Mutating a minibinder against a Natronomonas halobacterial output domain

The target was a halobacterial output domain-containing protein from Natronomonas, possibly a single domain of it.

Target sequence: MVQLNDSNEDADELREAVTYDSDTGTYNSRSNWTDGETPSLSVAVTVAAATETPVEQLRPLAEVIDTDALDRIFDPSSGAASRYPSTSVSFRYEECHVTVYADGRTVVSRR

Starting binder: DSYLVFTITNEYGISLRLVPDPDEENEDSISDLFEIVLDFFRAAAGASDADDVDEIAAFLVAFWDEFLERIEKSQ

Here is the predicted structure of the unmutated complex.
Amino acid sequence: MVQLNDSNEDADELREAVTYDSDTGTYNSRSNWTDGETPSLSVAVTVAAATETPVEQLRPLAEVIDTDALDRIFDPSSGAASRYPSTSVSFRYEECHVTVYADGRTVVSRR
Amino acid sequence: DSYLVFTITNEYGISLRLVPDPDEENEDSISDLFEIVLDFFRAAAGASDADDVDEIAAFLVAFWDEFLERIEKSQ
């Protein structure tokens, strides 16, 4: 059954997959950085879960970081991400500390 | 042997961390490193810093020199 009120099924699925790690105090999601599950989307969804705020009410991520460039860093078709799987990019967004890893993790701390 | 860890942080606190594999050094691995660093610089510059090509080039040259120096010392 497809709800007419839900316009983005990828975001809904990622939001439900966000988990909280009490040992580190972080909100976590995983993706393989394919076309439908980009770093930019994962960041927005994970931060939305961490702040209990709908994604559409967050500040645009593009105000903080160039989202096309961020997505290119971890694009699996480039080959660079597979050579350097420990690569990560971190920044602050919505008063959260955000880290995106080449291995597919997005990690968000509210401090 | 120690890991070779490179951390690049701009003035806005946006950081890249990467760990080159010294056992896999060749022109392809170095080209991949520069591609990652270039894309990071573009991501961290945001929309308002698109005109700073000379600064990007200077950073890439300095990164390359430091990278080679660290690889030579690790051997």
């Amino acid at each position: 059954m497809v709800q007419l009120n839900d316009s983005n099924e990828d975001a809904d699925e990622l939001r439900e997959a966000v988990t909280y790690d009490s040992d580190t105090g972080t909100y976590n999601s995983r993706s393989n950085w394919t076309d439908g599950e980009t770093p930019s989307l994962s960041v927005a969804v994970t931060v939305a879960a961490a702040t209990e705020t709908p994604v559409e009410q967050l500040r645009p991520l593009a105000e903080v970081i160039d989202t096309d460039a961020l997505d290119r860093i971890f694009d699996p078709s480039s080959g660079a991400a597979s050579r350097y799987p420990s690569t990560s990019v971190s920044f602050r967004y919505e008063e959260c500390h955000v880290t995106v890893y080449a291995d597919g993790r997005t990690v968000v701390s509210r401090r | 042997d120690s890991y070779l860890v490179f951390t690049i942080t701009n003035e806005y606190g946006i950081s890249l961390r990467l760990v080159p594999d010294p056992d896999e050094e060749n022109e392809d691995s170095i080209s991949d490193l520069f591609e990652i660093v270039l894309d990071f610089f573009r991501a961290a510059a945001g929309a308002s810093d698109a005109d700073d090509v000379d600064e990007i080039a200077a950073f890439l040259v300095a990164f390359w020199d430091e990278f080679l120096e660290r690889i030579e010392k690790s051997q």

All structures and outcomes here were computed predictions, and none was measured in a lab.

Design 1 applied L16F/E35L/F40W to the starting binder, the initial baseline, and predicted binding went down sharply. Binder F40, in the first helix, had packed against target V89, while L16, in the second strand, had grazed target T87 to V89 and E35 had grazed target S78. The variant could not be placed with confidence. The larger rings may have crowded the interface, but no single mutation could be blamed.

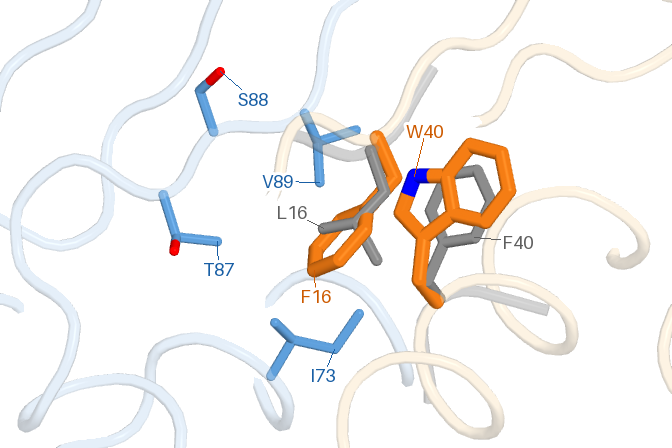
F40W and L16F near target I73, T87, S88 and V89, with old side chains gray, new ones orange and target residues blue. The close-ups each come from a single predicted structure, whose polar contacts are dashed; the text counts only contacts that most of the models share.

Design 2 carried I14L/D28Q/I36N, and its computed affinity fell far below the baseline. Binder I14 had rested on target F91, and I36 on target A80 and Y84, while D28 had only brushed target R83. No reliable pose emerged. A polar asparagine on a nonpolar patch was one plausible cause.

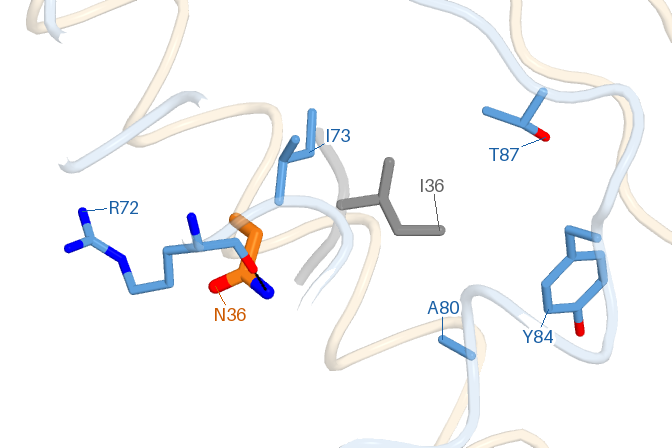
I36N near target I73, A80, Y84 and T87.

After L18D/I36L in design 3, modelled binding deteriorated greatly, again without a trustworthy pose. Binder L18, on the second strand, had packed against target T87, where a carboxylate could be costly to bury. Leucine kept position 36 hydrophobic but changed its shape.

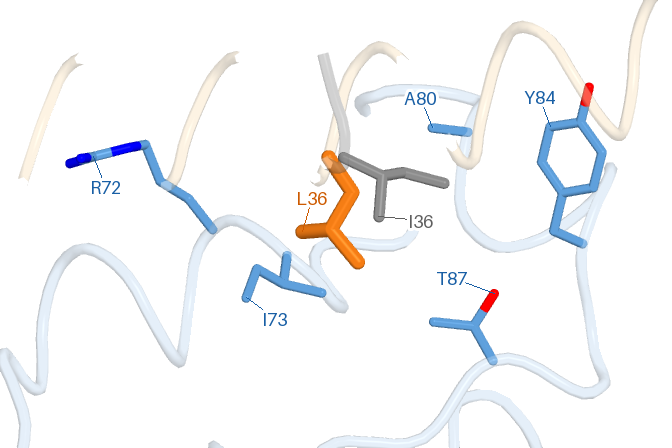
I36L, overlaid on the earlier pose, near target I73, A80, Y84 and T87.

Design 4 introduced L18Q/S29E, and predicted affinity fell steeply. Binder S29 had lain against target R83 and made a backbone hydrogen bond to Y84. Glutamate may have been too large there, or position 18 may have needed a nonpolar side chain. The pose was too uncertain to tell.

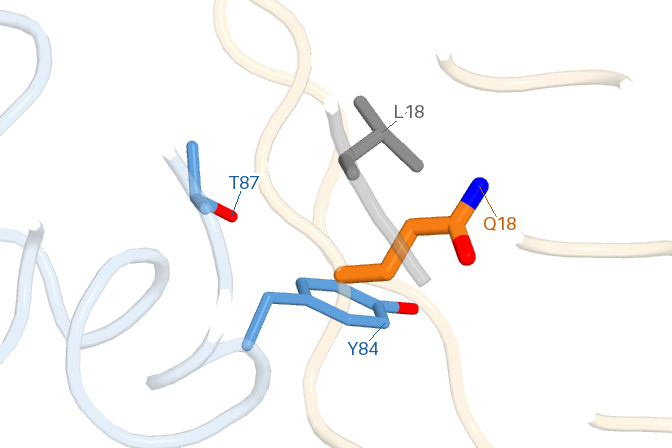
L18Q, overlaid on the earlier pose, near target Y84 and T87.

Design 5, D32L/A58R, was predicted to be a better binder than the baseline. Binder D32 had packed on target A80 and R83 and formed a salt bridge with R83. Leucine gave up the bridge and lay against R83 and Y84. In a nearby binder loop, E25 took over the bridge and E24 gained a backbone hydrogen bond to R83, so the binder seemed to add nonpolar packing while still pairing that charge. Position 58, in the second helix, had no steady target contact before or after. Both mutations entered the baseline.

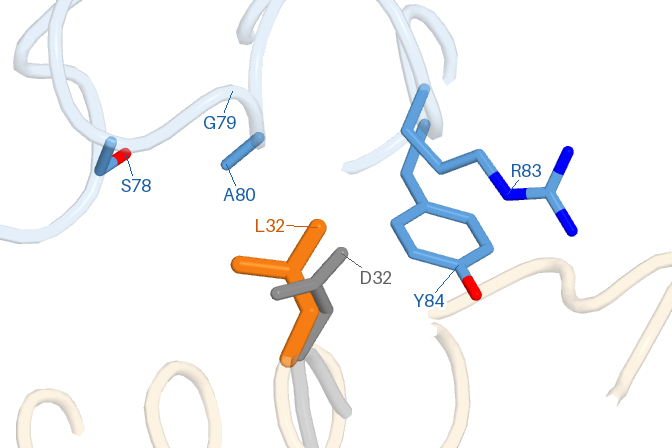
D32L near target G79, A80, R83 and Y84.

For design 6, P20V/N26D/I30E, the computed verdict was a large improvement. Binder position 20 only grazed target Y84 as either residue, E30 newly brushed it, and position 26 stayed clear of the target. Elsewhere, binder S29 packed on target R83 and D39 on target R72. These modest changes did not explain so large a gain, though replacing proline may have let the following loop settle. All three mutations were carried forward.

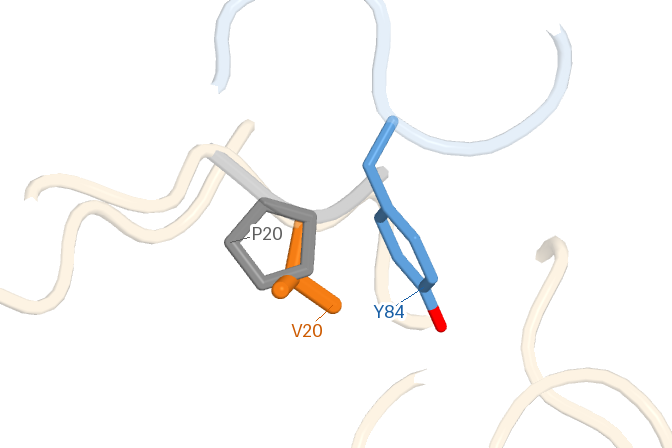
P20V near target Y84.

With L18V/D28E/V61Q in design 7, predicted binding went up. Binder position 18 switched its packing from target T87 to Y84, and positions 28 and 61 made no steady contact. Valine suits strands and, unlike the aspartate and glutamine tried earlier, kept the site nonpolar, although its effect was not isolated. This design became the baseline.

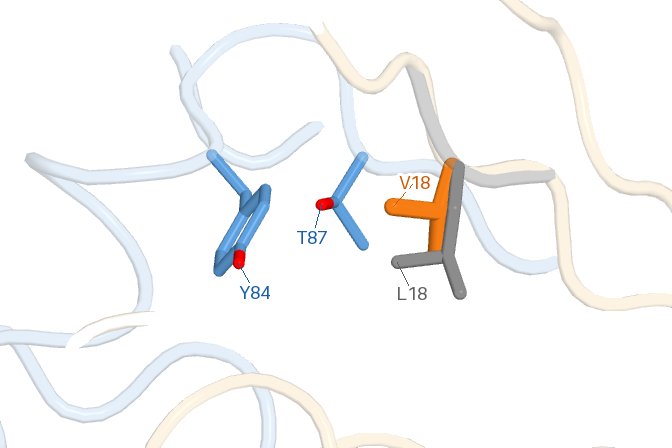
L18V near target Y84 and T87.

Design 8 carried S15I/E25F/I36L, and its computed affinity declined from the baseline. Binder E25 had formed a salt bridge with target R83 and both hydrogen-bonded to and packed on Y84, whereas phenylalanine hardly reached either. Binder L36 left target A80 and Y84 for I73 and T87. Either change could have mattered, while position 15 kept its backbone hydrogen bond with target S90.

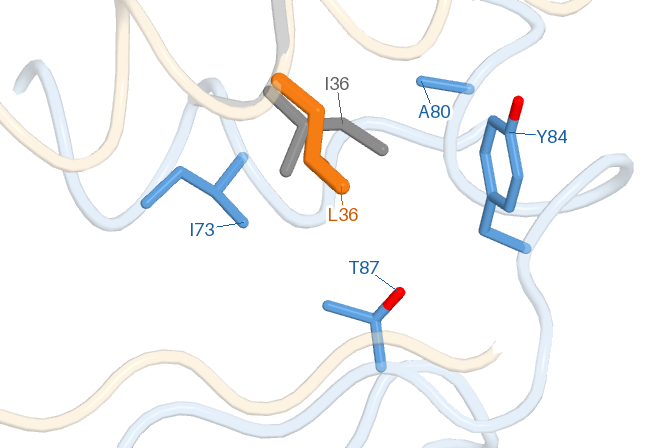
I36L near target I73, A80, Y84 and T87.

After R17K/A43G in design 9, modelled binding deteriorated markedly. Binder K17 preserved the backbone pairing with target S88. Binder A43 had nestled against target I65 and A69 with a backbone hydrogen bond to D66, but glycine only skimmed D66 and A69. Binder L32 also lost target G79 and A80, and D39 lost I73, although I14 gained I65. Removing the methyl group probably loosened the helix, which glycine also tends to destabilize.

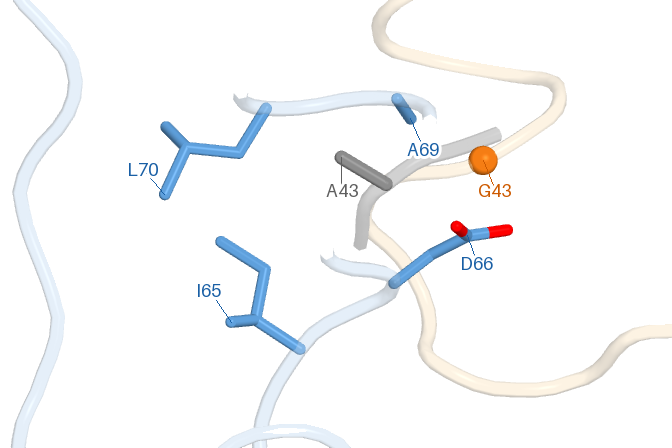
A43G near target I65, D66, A69 and L70.

Design 10 introduced L16Y/I36V/A44E, and predicted affinity dropped heavily, leaving no dependable pose. Tyrosine added bulk at binder position 16, valine shortened the side chain that had reached target A80 and Y84, and glutamate put a charge at a position with no steady target contact. Their effects could not be separated.

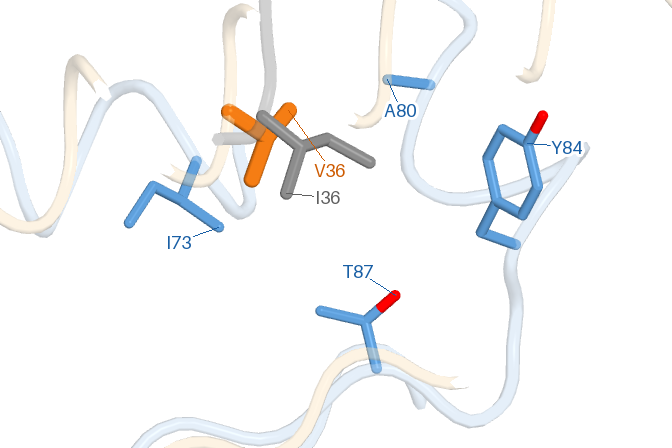
I36V, overlaid on the earlier pose, near target I73, A80, Y84 and T87.

Design 11, S15V/S29G, was predicted to be a poorer binder than the baseline. Binder V15 still paired with target S90. G29 kept the backbone hydrogen bond to target Y84 but lost serine's packing on R83, and the salt bridge to R83 passed from binder E25 to D26. This suggested that serine helped hold the loop in place.

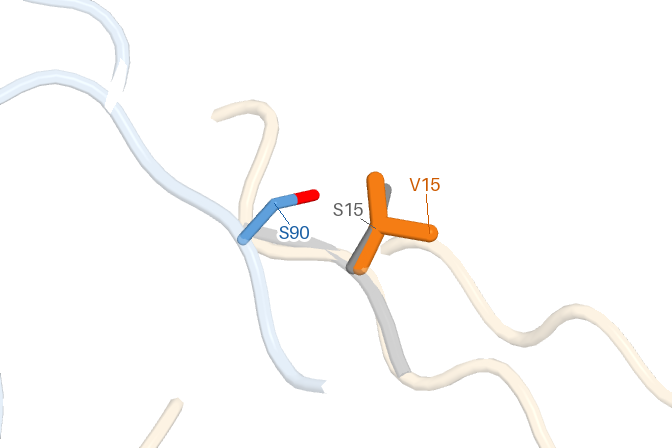
S15V near target S90.

For design 12, I56A/E72R, the computed verdict was weaker binding. Both positions lay in the binder's second helix and had no steady target contact before or after, so contacts did not explain the result. Shrinking an isoleucine or reversing a charge may have unsettled the binder's own fold.

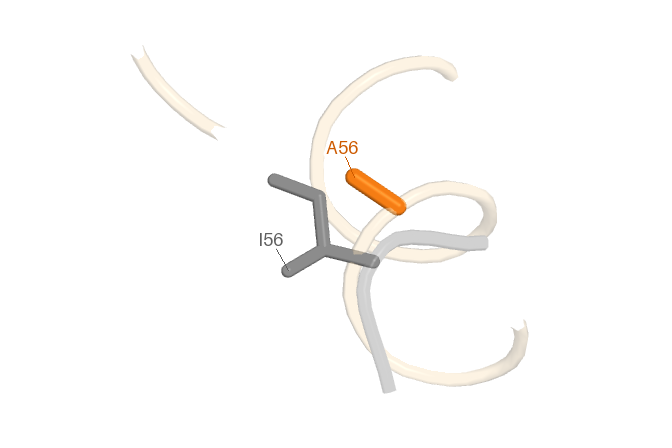
I56A, with no target residue close enough to draw.

With S15I/I36L/F67V in design 13, predicted binding went down a long way. Binder L36 again left target A80 and Y84, this time packing only on T87. The E25 bridge to target R83 disappeared, while I14 gained target I65 and I15 kept its backbone pairing. Binder position 67 had no steady target contact, but losing its ring may have weakened the core.

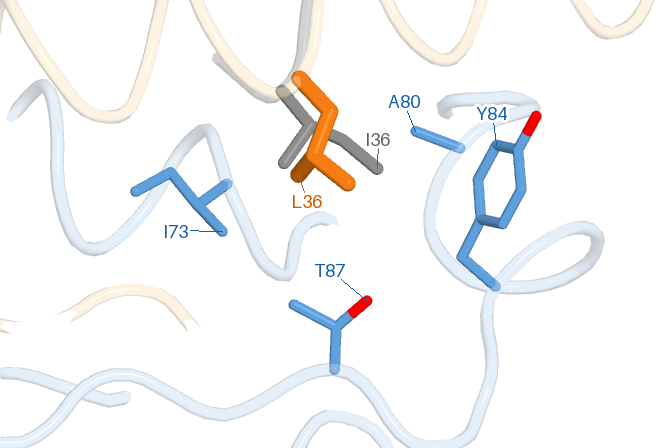
I36L near target I73, A80, Y84 and T87.

Design 14 carried L16N/F40Y/A43L, and its computed affinity fell well short of the baseline, with no credible pose. Tyrosine added a hydroxyl where binder F40 had met target V89, leucine needed more room than A43 had occupied against target I65 and A69, and asparagine made position 16 polar. Any of these could have disrupted the fit.

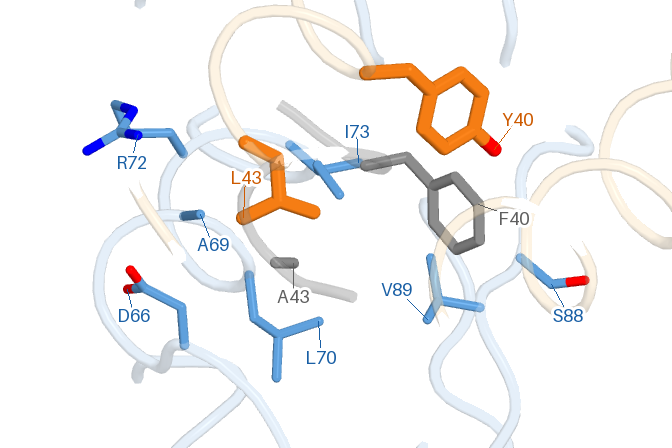
A43L and F40Y, overlaid on the earlier pose, near target D66, A69, I73 and V89.

After Y12S/E25F/S29G in design 15, modelled binding deteriorated. Binder F25 again made only glancing contact with target R83 and Y84, and G29 lost its packing on R83 while keeping its backbone bond. Binder D26 picked up the salt bridge, apparently without making up the loss, and F40 came off target V89. Loop position 12 had no steady target contact.

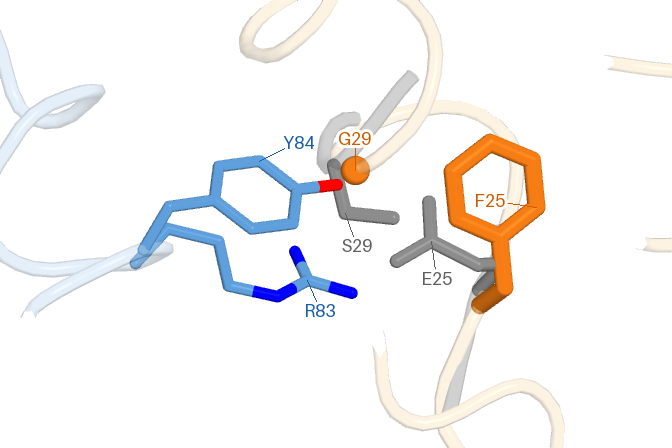
S29G and E25F near target R83 and Y84.

Design 16 introduced S29L/L32N/A44L, and predicted affinity fell sharply. Binder L29 packed on target Y84 but lost the backbone hydrogen bond and the R83 contact. N32 gave up target G79 and R83, kept A80 and hydrogen-bonded to Y84, while position 44 stayed out of contact. Binder E24 and E25 lost their polar links to the target. D26 bonded to R83 and Y84 instead and E35 reached A80, but this rearrangement appeared a poor substitute.

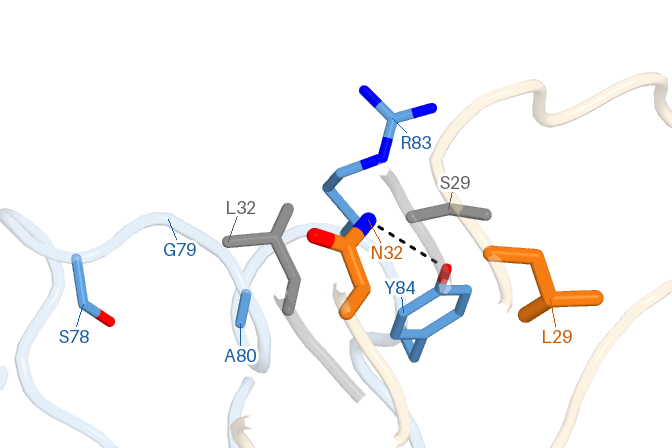
L32N and S29L near target G79, A80, R83 and Y84.

The best design overall was design 7, carrying L18V/P20V/N26D/D28E/I30E/D32L/A58R/V61Q. It had a confidently modelled interface and was predicted to bind far better than the starting binder.

Final binder: DSYLVFTITNEYGISLRVVVDPDEEDEESESLLFEIVLDFFRAAAGASDADDVDEIARFLQAFWDEFLERIEKSQ

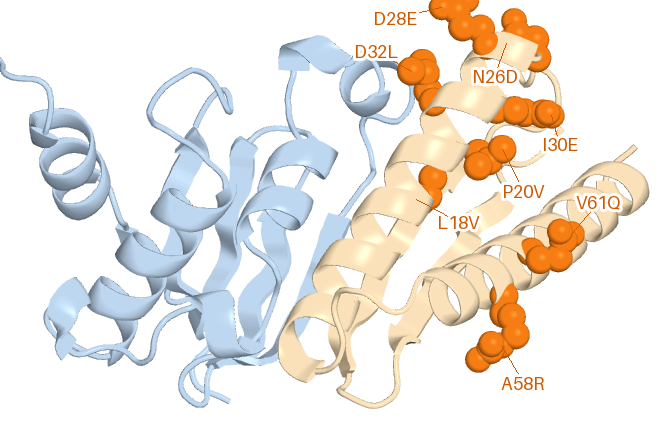
The final complex, with the target pale blue, the binder pale orange and side chains that differ from the start as orange spheres.

The predictions favored a binder with a strand paired to target S88 and S90 through the backbone at positions 17 and 15, flanked by nonpolar I14 on target F91 and V19 on S86. Around target A80, R83 and Y84, they favored nonpolar V18, L32, L33 and I36, a small serine at 29, and a loop glutamate at 25 pairing with R83 and Y84. Further along the helix, the favored design had D39 bridging to target R72, F40 on V89 and a small alanine at 43 against I65 and A69. Binder R42 remained near the like-charged target R72, and no design tested a replacement.

Because mutations always came in groups, the cautions were inferences. The predictions disfavored designs with polar residues at 18 or 32, phenylalanine at 25, glycine or larger residues at 29 and 43, or any tested replacement of S15, L16, I36 or F40. Designs that trimmed hydrophobic residues in the second helix to alanine or valine also fared poorly, even though those positions lay away from the target.